The starting design is a 63-residue helical minibinder that rests mainly its third helix against the HTH luxR-type domain-containing protein of Couchioplanes caeruleus. Every structure and binding outcome described here comes from computation, not measurement.

Target sequence: MVVGDRPAVRVLVVAADLVRGAGLASLLRRAGGIDVIGETCEESAALRQASDDRPDVVVLDGPSWWAGRACAAVSAHGPVLLVGDRAPRPHAAGHLVAGEFSVAELAGSVRRIAAGRRSAPPKIPTTTRFGLSRREGEVMEHVLRGVDNGEIAQRLFISEKTVKNHVNHIFRKLRARTRAEAIARWLGLAVTS

Starting binder sequence: MRRFQRGFRRLYDYAGDPDRLDRAFAYYTREMYRDYRRGRLSRSDFEIFQAGFAELYLRLRRR

Predicted complex (target, then binder):
């Protein structure tokens, strides 16, 4: 009898915009129980990958002029979650209005659509943080927003030297050499090779 | 919006230059937050863009 891990939901991300495609893929991977098996910004590549790789769900993100045509074409190869404007799409298995959903709603919609094709997916994943102190957490929130040390010092009513000490401790806990690396690791995007 | 698309492509140009890559990532991170605070980006778009830039940065920084 096979007692094993539940298979991850296999997702293809199709986005007209490279930044949005990369971001959606990253957020879905962090949700847990979701394996992003491909990303593309081209309709022809999306059709090939959907046909060849047979994803459980296709997440399709883009403007309505592009998304309507792409959704119709891709839906023959798997259910589509459309992320776009309010215009209805008859071929989509689900629809999220751009700018009007949370990350949890994105992942939940993917899981609900996939459940219509196979066993229930894993529960919502746990986000793990790097165990920062209370004060380090306050500093890190500003670092994530791109606020420099001088402004952090003003906002927290501490010296800039004290902020530097907190930032150094944060970097050590995140195993980061730079501010940019610390931000990326904190966001849970540590793709170790 | 188009600024972040161009900025994202520009990160590829900096793949061999870690100092420029770090500065560009920090710049766009700050600009995304600024636009979000000013209501020019929804929360979901801010999170999507931030995650996209961070993922690309980590991939390029390993080189």
């Amino acid at each position: 009898m096979v007692v094993g891990d539940r298979p991850a939901v296999r997702v293809l991300v199709v986005a007209a915009d490279l930044v949005r495609g990369a971001g959606l893929a990253s957020l879905l991977r962090r949700a847990g129980g979701i394996d992003v098996i491909g990303e593309t910004c081209e309709e022809s590549a999306a059709l090939r990958q959907a046909s060849d790789d047979r994803p459980d769900v296709v997440v399709l993100d883009g403007p309505s002029w592009w998304a309507g045509r792409a959704c119709a074409a891709v839906s023959a190869h798997g259910p589509v979650l459309l992320v776009g404007d309010r215009a209805p799409r008859p071929h989509a298995a689900g629809h999220l209005v751009a700018g009007e959903f949370s990350v949890a709603e994105l992942a939940g919609s993917v899981r609900r659509i996939a459940a219509g094709r196979r066993s229930a997916p894993p529960k919502i994943p746990t986000t793990t943080r790097f165990g920062l102190s209370r004060r380090e957490g306050e500093v890190m929130e500003h670092v994530l927003r791109g606020v420099d040390n001088g402004e952090i010092a003003q906002r927290l009513f501490i010296s800039e030297k004290t902020v530097k000490n907190h930032v150094n401790h944060i970097f050590r806990k995140l195993r980061a050499r730079t501010r940019a690396e610390a931000i990326a690791r904190w966001l849970g995007l540590a793709v170790t090779s | 919006m188009r600024r972040f698309q161009r900025g994202f492509r520009r990160l590829y140009d900096y793949a061999g230059d870690p100092d420029r890559l770090d500065r560009a990532f920090a710049y766009y991170t700050r600009e995304m937050y600024r636009d979000y605070r000013r209501g020019r980006l929804s929360r979901s778009d801010f999170e999507i863009f931030q995650a996209g830039f961070a993922e690309l940065y980590l991939r390029l920084r390993r080189r």

From helix 3, binder Ile48, Phe49, Ala51 and Phe53 cover a largely nonpolar helical surface formed by target Val19, Arg20, Gly23, Leu24 and Leu27. On either side, binder Asp45 and Glu55 form salt bridges with target Arg20 and Arg29, respectively. From helix 1, binder Gln5 hydrogen-bonds to target Asp17, and binder Phe8 lies against target Leu18, Val19 and Ala22. Binder Ser42, in a loop, meets target Gly99. Each mutant is made from the working design, the best so far, and compared with it.

After E47T, predicted binding to the target is reduced. Binder Glu47 only grazes target Leu27 and Val103, yet the mutant has no reliable placement. Such light contact does not explain the loss, although β-branched threonine may suit helix 3 less well than glutamate.

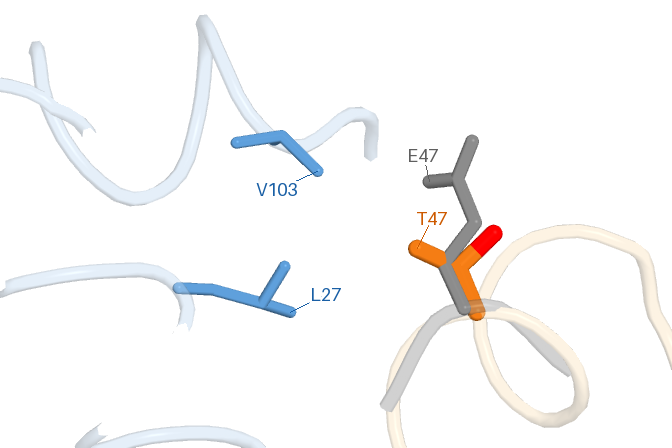
E47T beside target Leu27 and Val103, with the mutant's side chain orange, the old one gray and target residues blue. Each close-up shows one of several predicted models, with close polar atoms joined by dashes; the text counts only contacts that most of the models share.

The G52A mutant is predicted to be a better binder than the working design. Binder Gly52 in helix 3 hardly reaches target Val19, Ala22 and Gly23, whereas alanine packs against Val19 and Ala22. Binder Gln5 also gains contact with Val19. The added methyl group probably fills a small nonpolar gap and may steady the helix. G52A is carried forward.

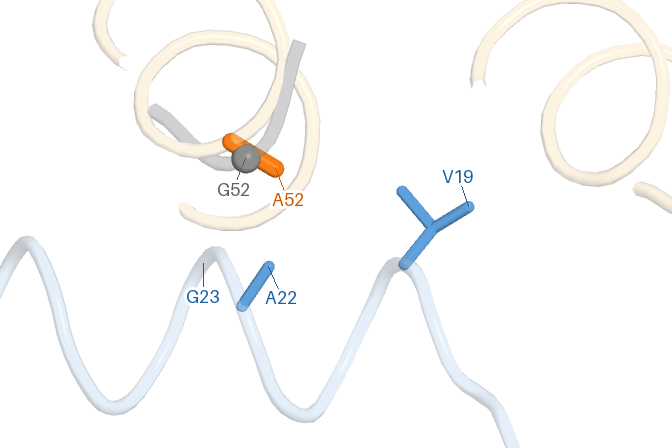
G52A with target Val19, Ala22 and Gly23.

For Q5P+F49Y, predicted binding deteriorates sharply. Binder Pro5 loses the glutamine's contact with target Val19, while Tyr49 covers target Val19 and Arg20 as the phenylalanine did. The binder shifts, its Phe8 leaving target Leu18 and its Ala51 meeting target Gly23. Proline may distort helix 1, or the new hydroxyl may fit poorly; the pair does not separate these possibilities.

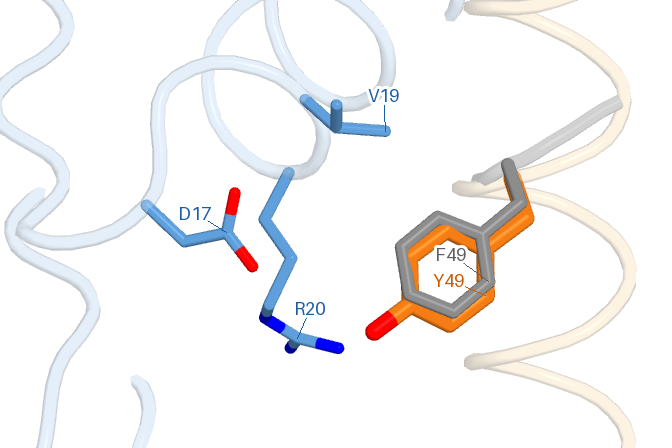
F49Y with target Asp17, Val19 and Arg20.

The modelled outcome of S42D is a loss in target engagement. In the binder's loop, aspartate keeps the serine's contact with target Gly99 and adds Ala98, but binder Ile48 loses target Leu27. Neither loop neighbor offers the carboxylate a positive charge, and the added contact may not make up for poorer packing along helix 3.

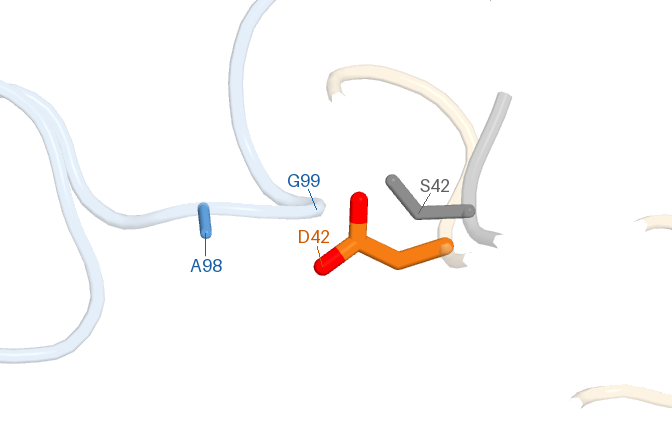
S42D with target Ala98 and Gly99.

Carrying E47M+F53Q, the binder is severely impaired in predicted binding. In the working design, Glu47 brushes target Leu27 and Val103, and Phe53 packs on target Val19; the mutant cannot be positioned with confidence. Replacing an aromatic ring with a polar amide could weaken the nonpolar cover over Val19, but the edit at position 47 may also contribute.

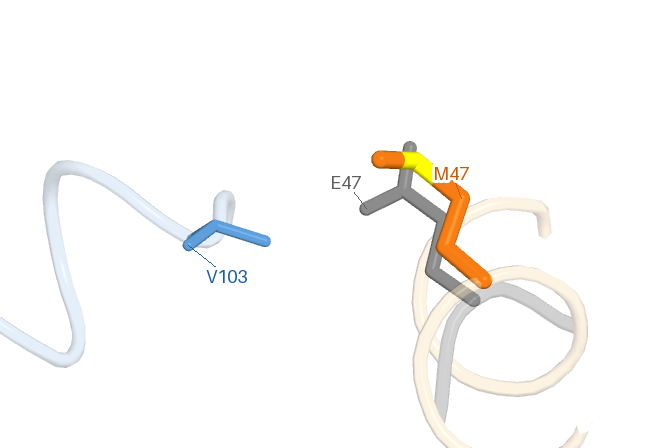
E47M near target Val103, with the mutant laid onto the working design's pose.

For F4L, the computed result is a loss of binding relative to the working design. Both phenylalanine and leucine at this helix 1 position make only marginal contact with target Val19. However, binder Phe8, one turn along, loses target Leu18, suggesting that the larger ring at position 4 helps hold its neighbor in place.

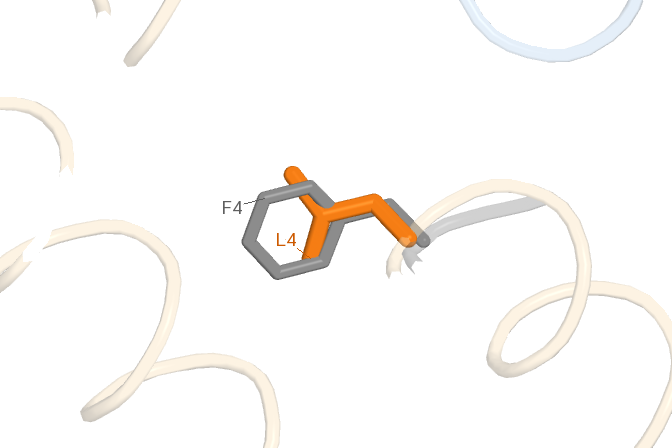
F4L, with the earlier binder laid onto the new pose and no target residue close enough to draw.

After I48W, predicted binding is greatly reduced. Binder Ile48 sits at the center of the interface against target Arg20, Gly23, Leu24 and Leu27, and with tryptophan no dependable pose emerges. Gly23 has no side chain and so lets the helices approach closely, probably leaving too little room for an indole ring.

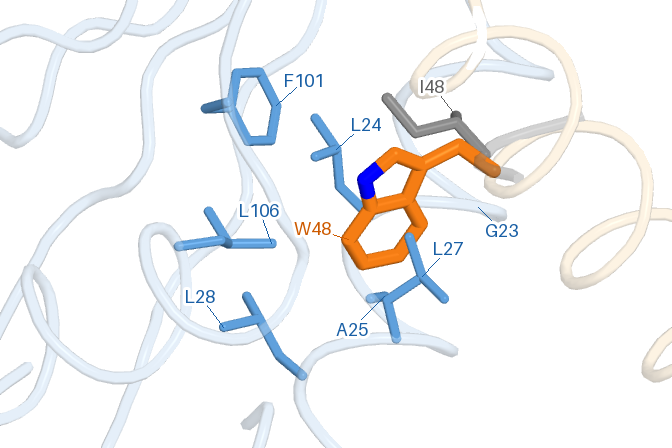
I48W laid onto the working design's pose, among target residues including Gly23, Leu24, Leu27 and Phe101.

The S42A+D45R mutant looks like a far worse binder than the working design in the prediction. Binder Ser42 touches target Gly99 and binder Asp45 pairs with target Arg20, but the mutant has no well-defined position. Arginine at 45 would remove the salt bridge and bring like charges together. That is a plausible cause, though the loss of the serine hydroxyl is not tested separately.

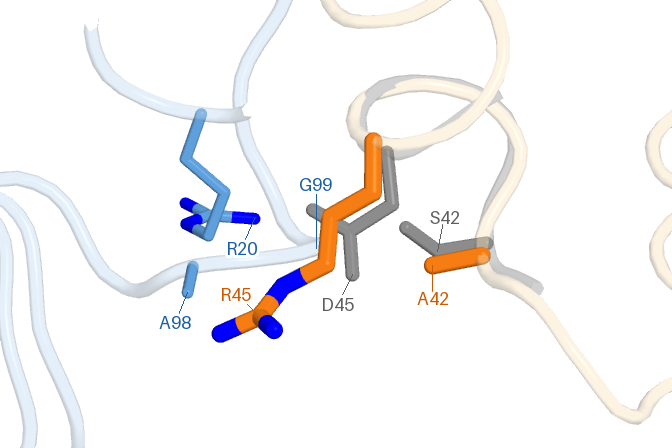
S42A+D45R laid onto the working design's pose, with target Arg20, Ala98 and Gly99.

For R30A+S44I, predicted binding improves greatly. Binder position 30, in helix 2, has no persistent target contact as either arginine or alanine. In helix 3, binder Ser44 hydrogen-bonds to the backbone of target Gly99 and touches Phe101. Isoleucine gives up that bond but packs across target Gly99, Phe101, Ser102 and Val103. This broader, greasier contact is a likely source of the gain, although neither edit is tested alone. Both are carried forward.

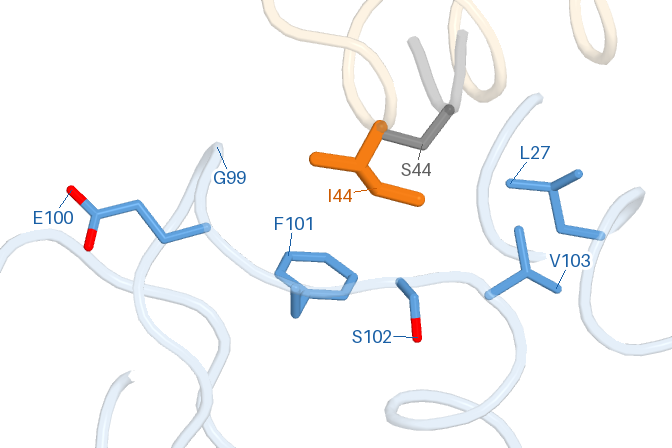
S44I with target Leu27 and the stretch from Gly99 to Val103.

The expected outcome of R37D+E47D is weaker engagement of the target. Binder position 37 in helix 2 stays clear of the target, and Asp47 skims target Leu27 and Val103 as the glutamate did. Binder Phe8 even gains target Ala22, so the contacts do not account for the decline. Two aspartates, which are poor helix formers, may make the binder less stable.

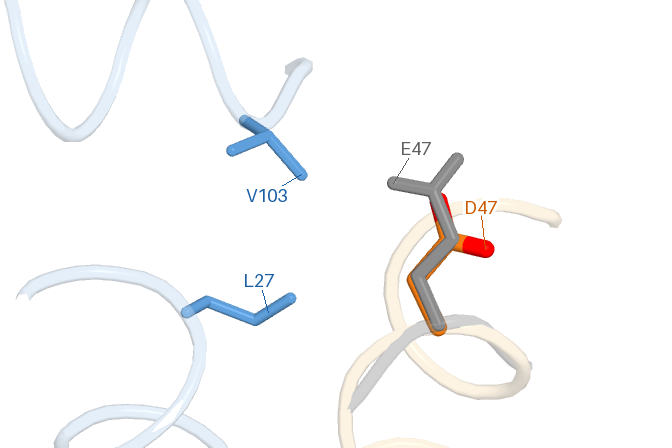
E47D with target Leu27 and Val103.

Carrying S42K, the binder is predicted to be impaired in binding. Lysine touches target Gly99 just as serine does, so the contacts show no clear cause. Since aspartate also fares worse, this binder loop position seems to prefer a small, neutral residue to a charge of either sign.

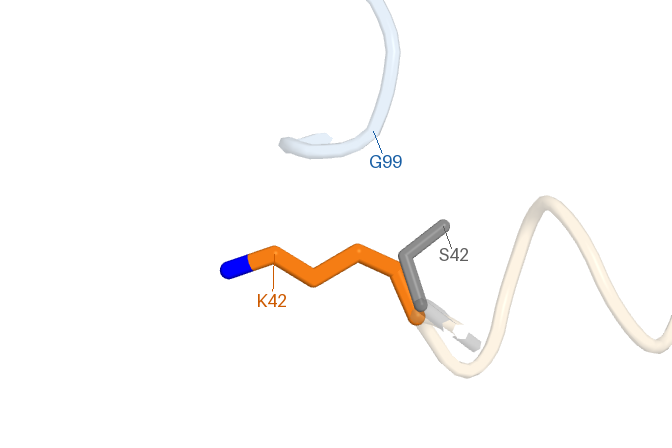
S42K beside target Gly99, with the earlier binder laid onto the new pose.

For F8L+I44P, the modelled result is a large loss of binding relative to the working design. Binder Phe8 covers target Leu18 and Val19, and binder Ile44 covers the target stretch from Gly99 to Val103; the mutant finds no convincing pose. Leucine offers less surface than phenylalanine, and proline could both reduce the loop contact and disturb helix 3. Either edit could be responsible.

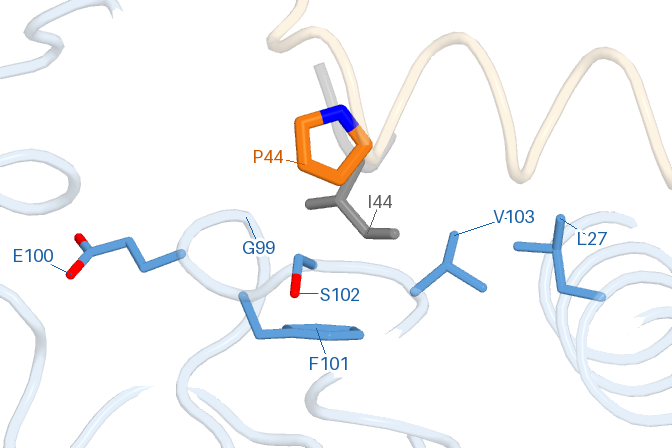
I44P laid onto the working design's pose, with target Leu27 and Gly99 to Val103.

After Y33K, predicted binding is essentially unchanged. Binder position 33 in helix 2 makes no lasting target contact with either side chain, which probably explains why it accepts so different a residue. The working design keeps its tyrosine.

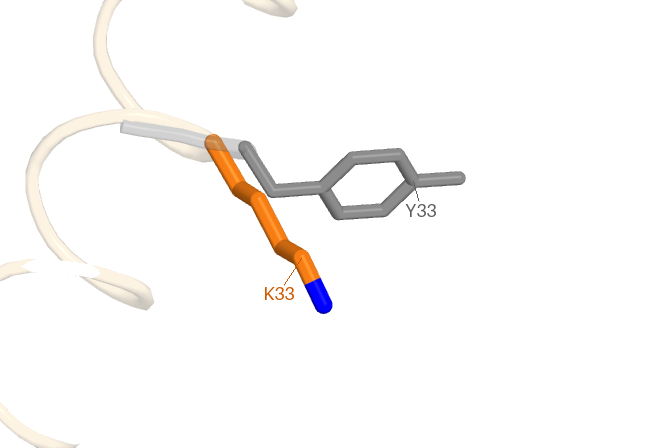
Y33K, with no target residue close enough to draw.

The A51K mutant is computed to be a much worse binder than the working design. Binder Ala51 lies against target Leu27, and with lysine the binder's placement becomes uncertain. A long, charged side chain probably crowds this close nonpolar contact, and it may also be repelled by nearby target Arg30.

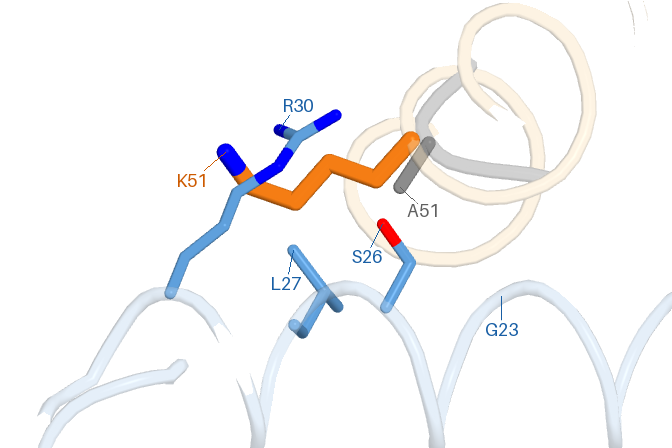
A51K laid onto the working design's pose, with target Gly23, Ser26, Leu27 and Arg30.

For A51F+A52F, predicted binding deteriorates steeply. Binder Ala51 meets target Leu27 and binder Ala52 meets target Val19 and Ala22, but the mutant yields no credible complex. Both edits stay nonpolar, so size is the likelier problem: rings where methyl groups fit could force the helices apart. Their individual shares are unknown.

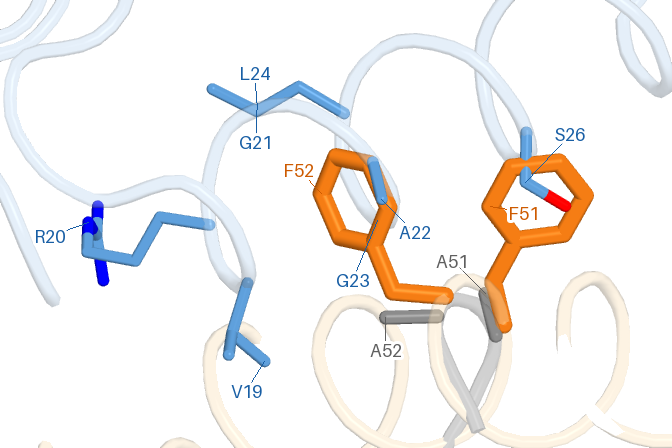
A51F+A52F laid onto the working design's pose, with target residues including Val19, Ala22, Gly23 and Ser26.

The predicted outcome of I44E is a large loss in target engagement. Binder Ile44 packs on target Gly99, Phe101, Ser102 and Val103, whereas glutamate leaves the binder without a trustworthy pose. Placing a carboxylate against Phe101 and Val103 would likely strip it of water without supplying a countercharge. This single edit shows that the side chain at 44 matters to the prediction.

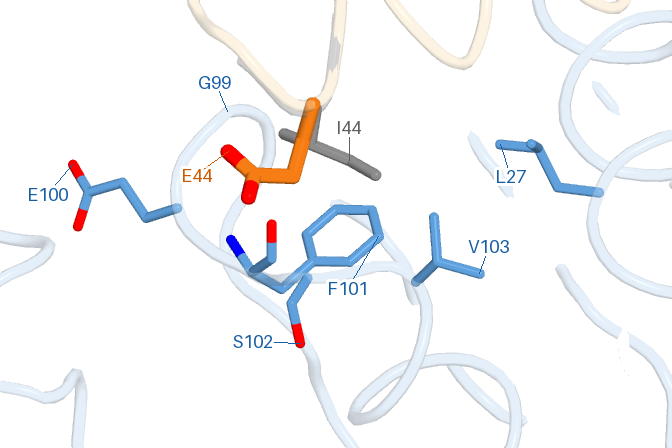
I44E laid onto the working design's pose, with target Leu27 and Gly99 to Val103.

Carrying I44M, the binder is impaired in modelled binding. Methionine retains the isoleucine's contacts with target Phe101, Ser102 and Val103 but loses Gly99. Its smaller penalty compared with glutamate supports a preference for nonpolar chemistry here, while compact, branched isoleucine appears to fit better than a flexible chain.

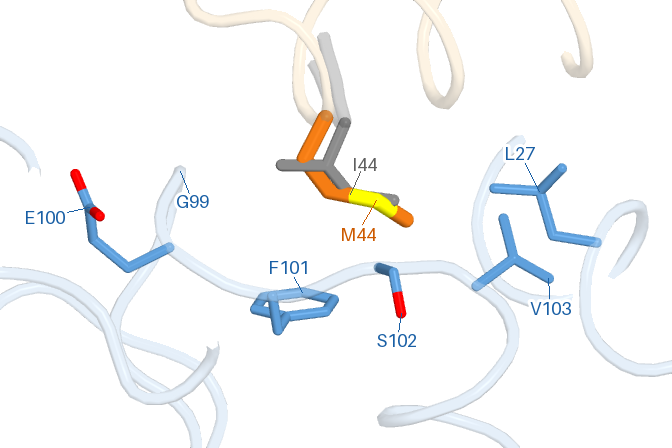
I44M with target Leu27 and Gly99 to Val103.

For I48L+A52V, the computed result is a severe loss of binding relative to the working design. Binder Ile48 fits against target Arg20, Gly23, Leu24 and Leu27, and binder Ala52 against target Val19 and Ala22; the mutant has no reliable binding position. Leucine moves a branch point and valine adds bulk. Neither is isolated, but the result suggests that this closely packed center is sensitive even to modest changes of shape.

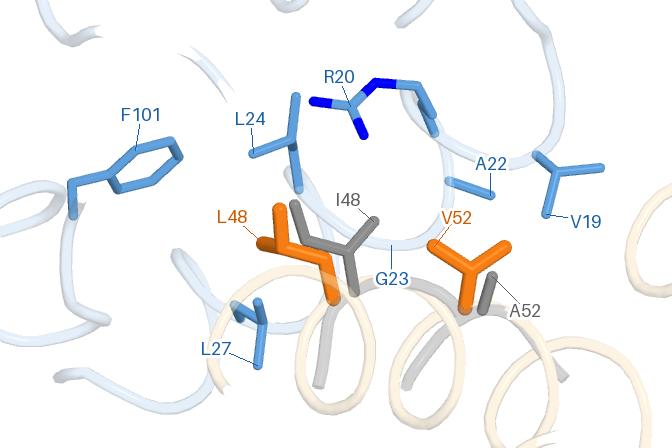
I48L+A52V laid onto the working design's pose, with target residues including Val19, Ala22, Gly23, Leu24 and Leu27.

The best design overall carries R30A+S44I+G52A. Its interface is modelled with confidence, and it is predicted to bind far better than the starting design.

Final binder sequence: MRRFQRGFRRLYDYAGDPDRLDRAFAYYTAEMYRDYRRGRLSRIDFEIFQAAFAELYLRLRRR

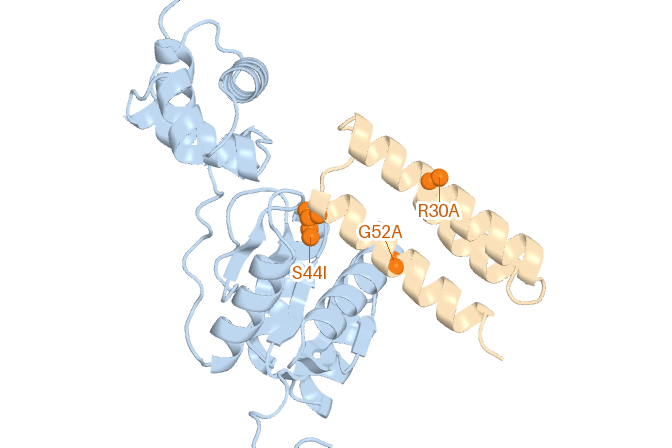
The final complex, with the target pale blue, the binder pale orange and side chains that differ from the start as orange spheres.

For this target, the predictions favor a helix fitted closely over the nonpolar surface from Val19 to Leu27. Binder position 48 suits isoleucine, and positions 51 and 52 suit alanine, which at 52 outperforms glycine. Position 44 favors a branched hydrophobic side chain against the target's Gly99 to Val103 stretch. Around this center, the best design keeps phenylalanines at binder positions 8, 49 and 53, all on target Val19, with Gln5 against target Asp17. It also keeps binder Asp45 and Glu55 paired with target Arg20 and Arg29, and Glu55 hydrogen-bonds to target Ser26. Support for these surrounding residues comes only from their contacts and from paired edits.

The predictions also favor retaining binder Phe4, Ser42 and Glu47, despite their limited contacts. They disfavor bulky side chains at 48, 51 and 52, charged ones at 42, 44 and 51, and, on the evidence of paired edits, proline in the contacting helices or a positive charge facing target Arg20.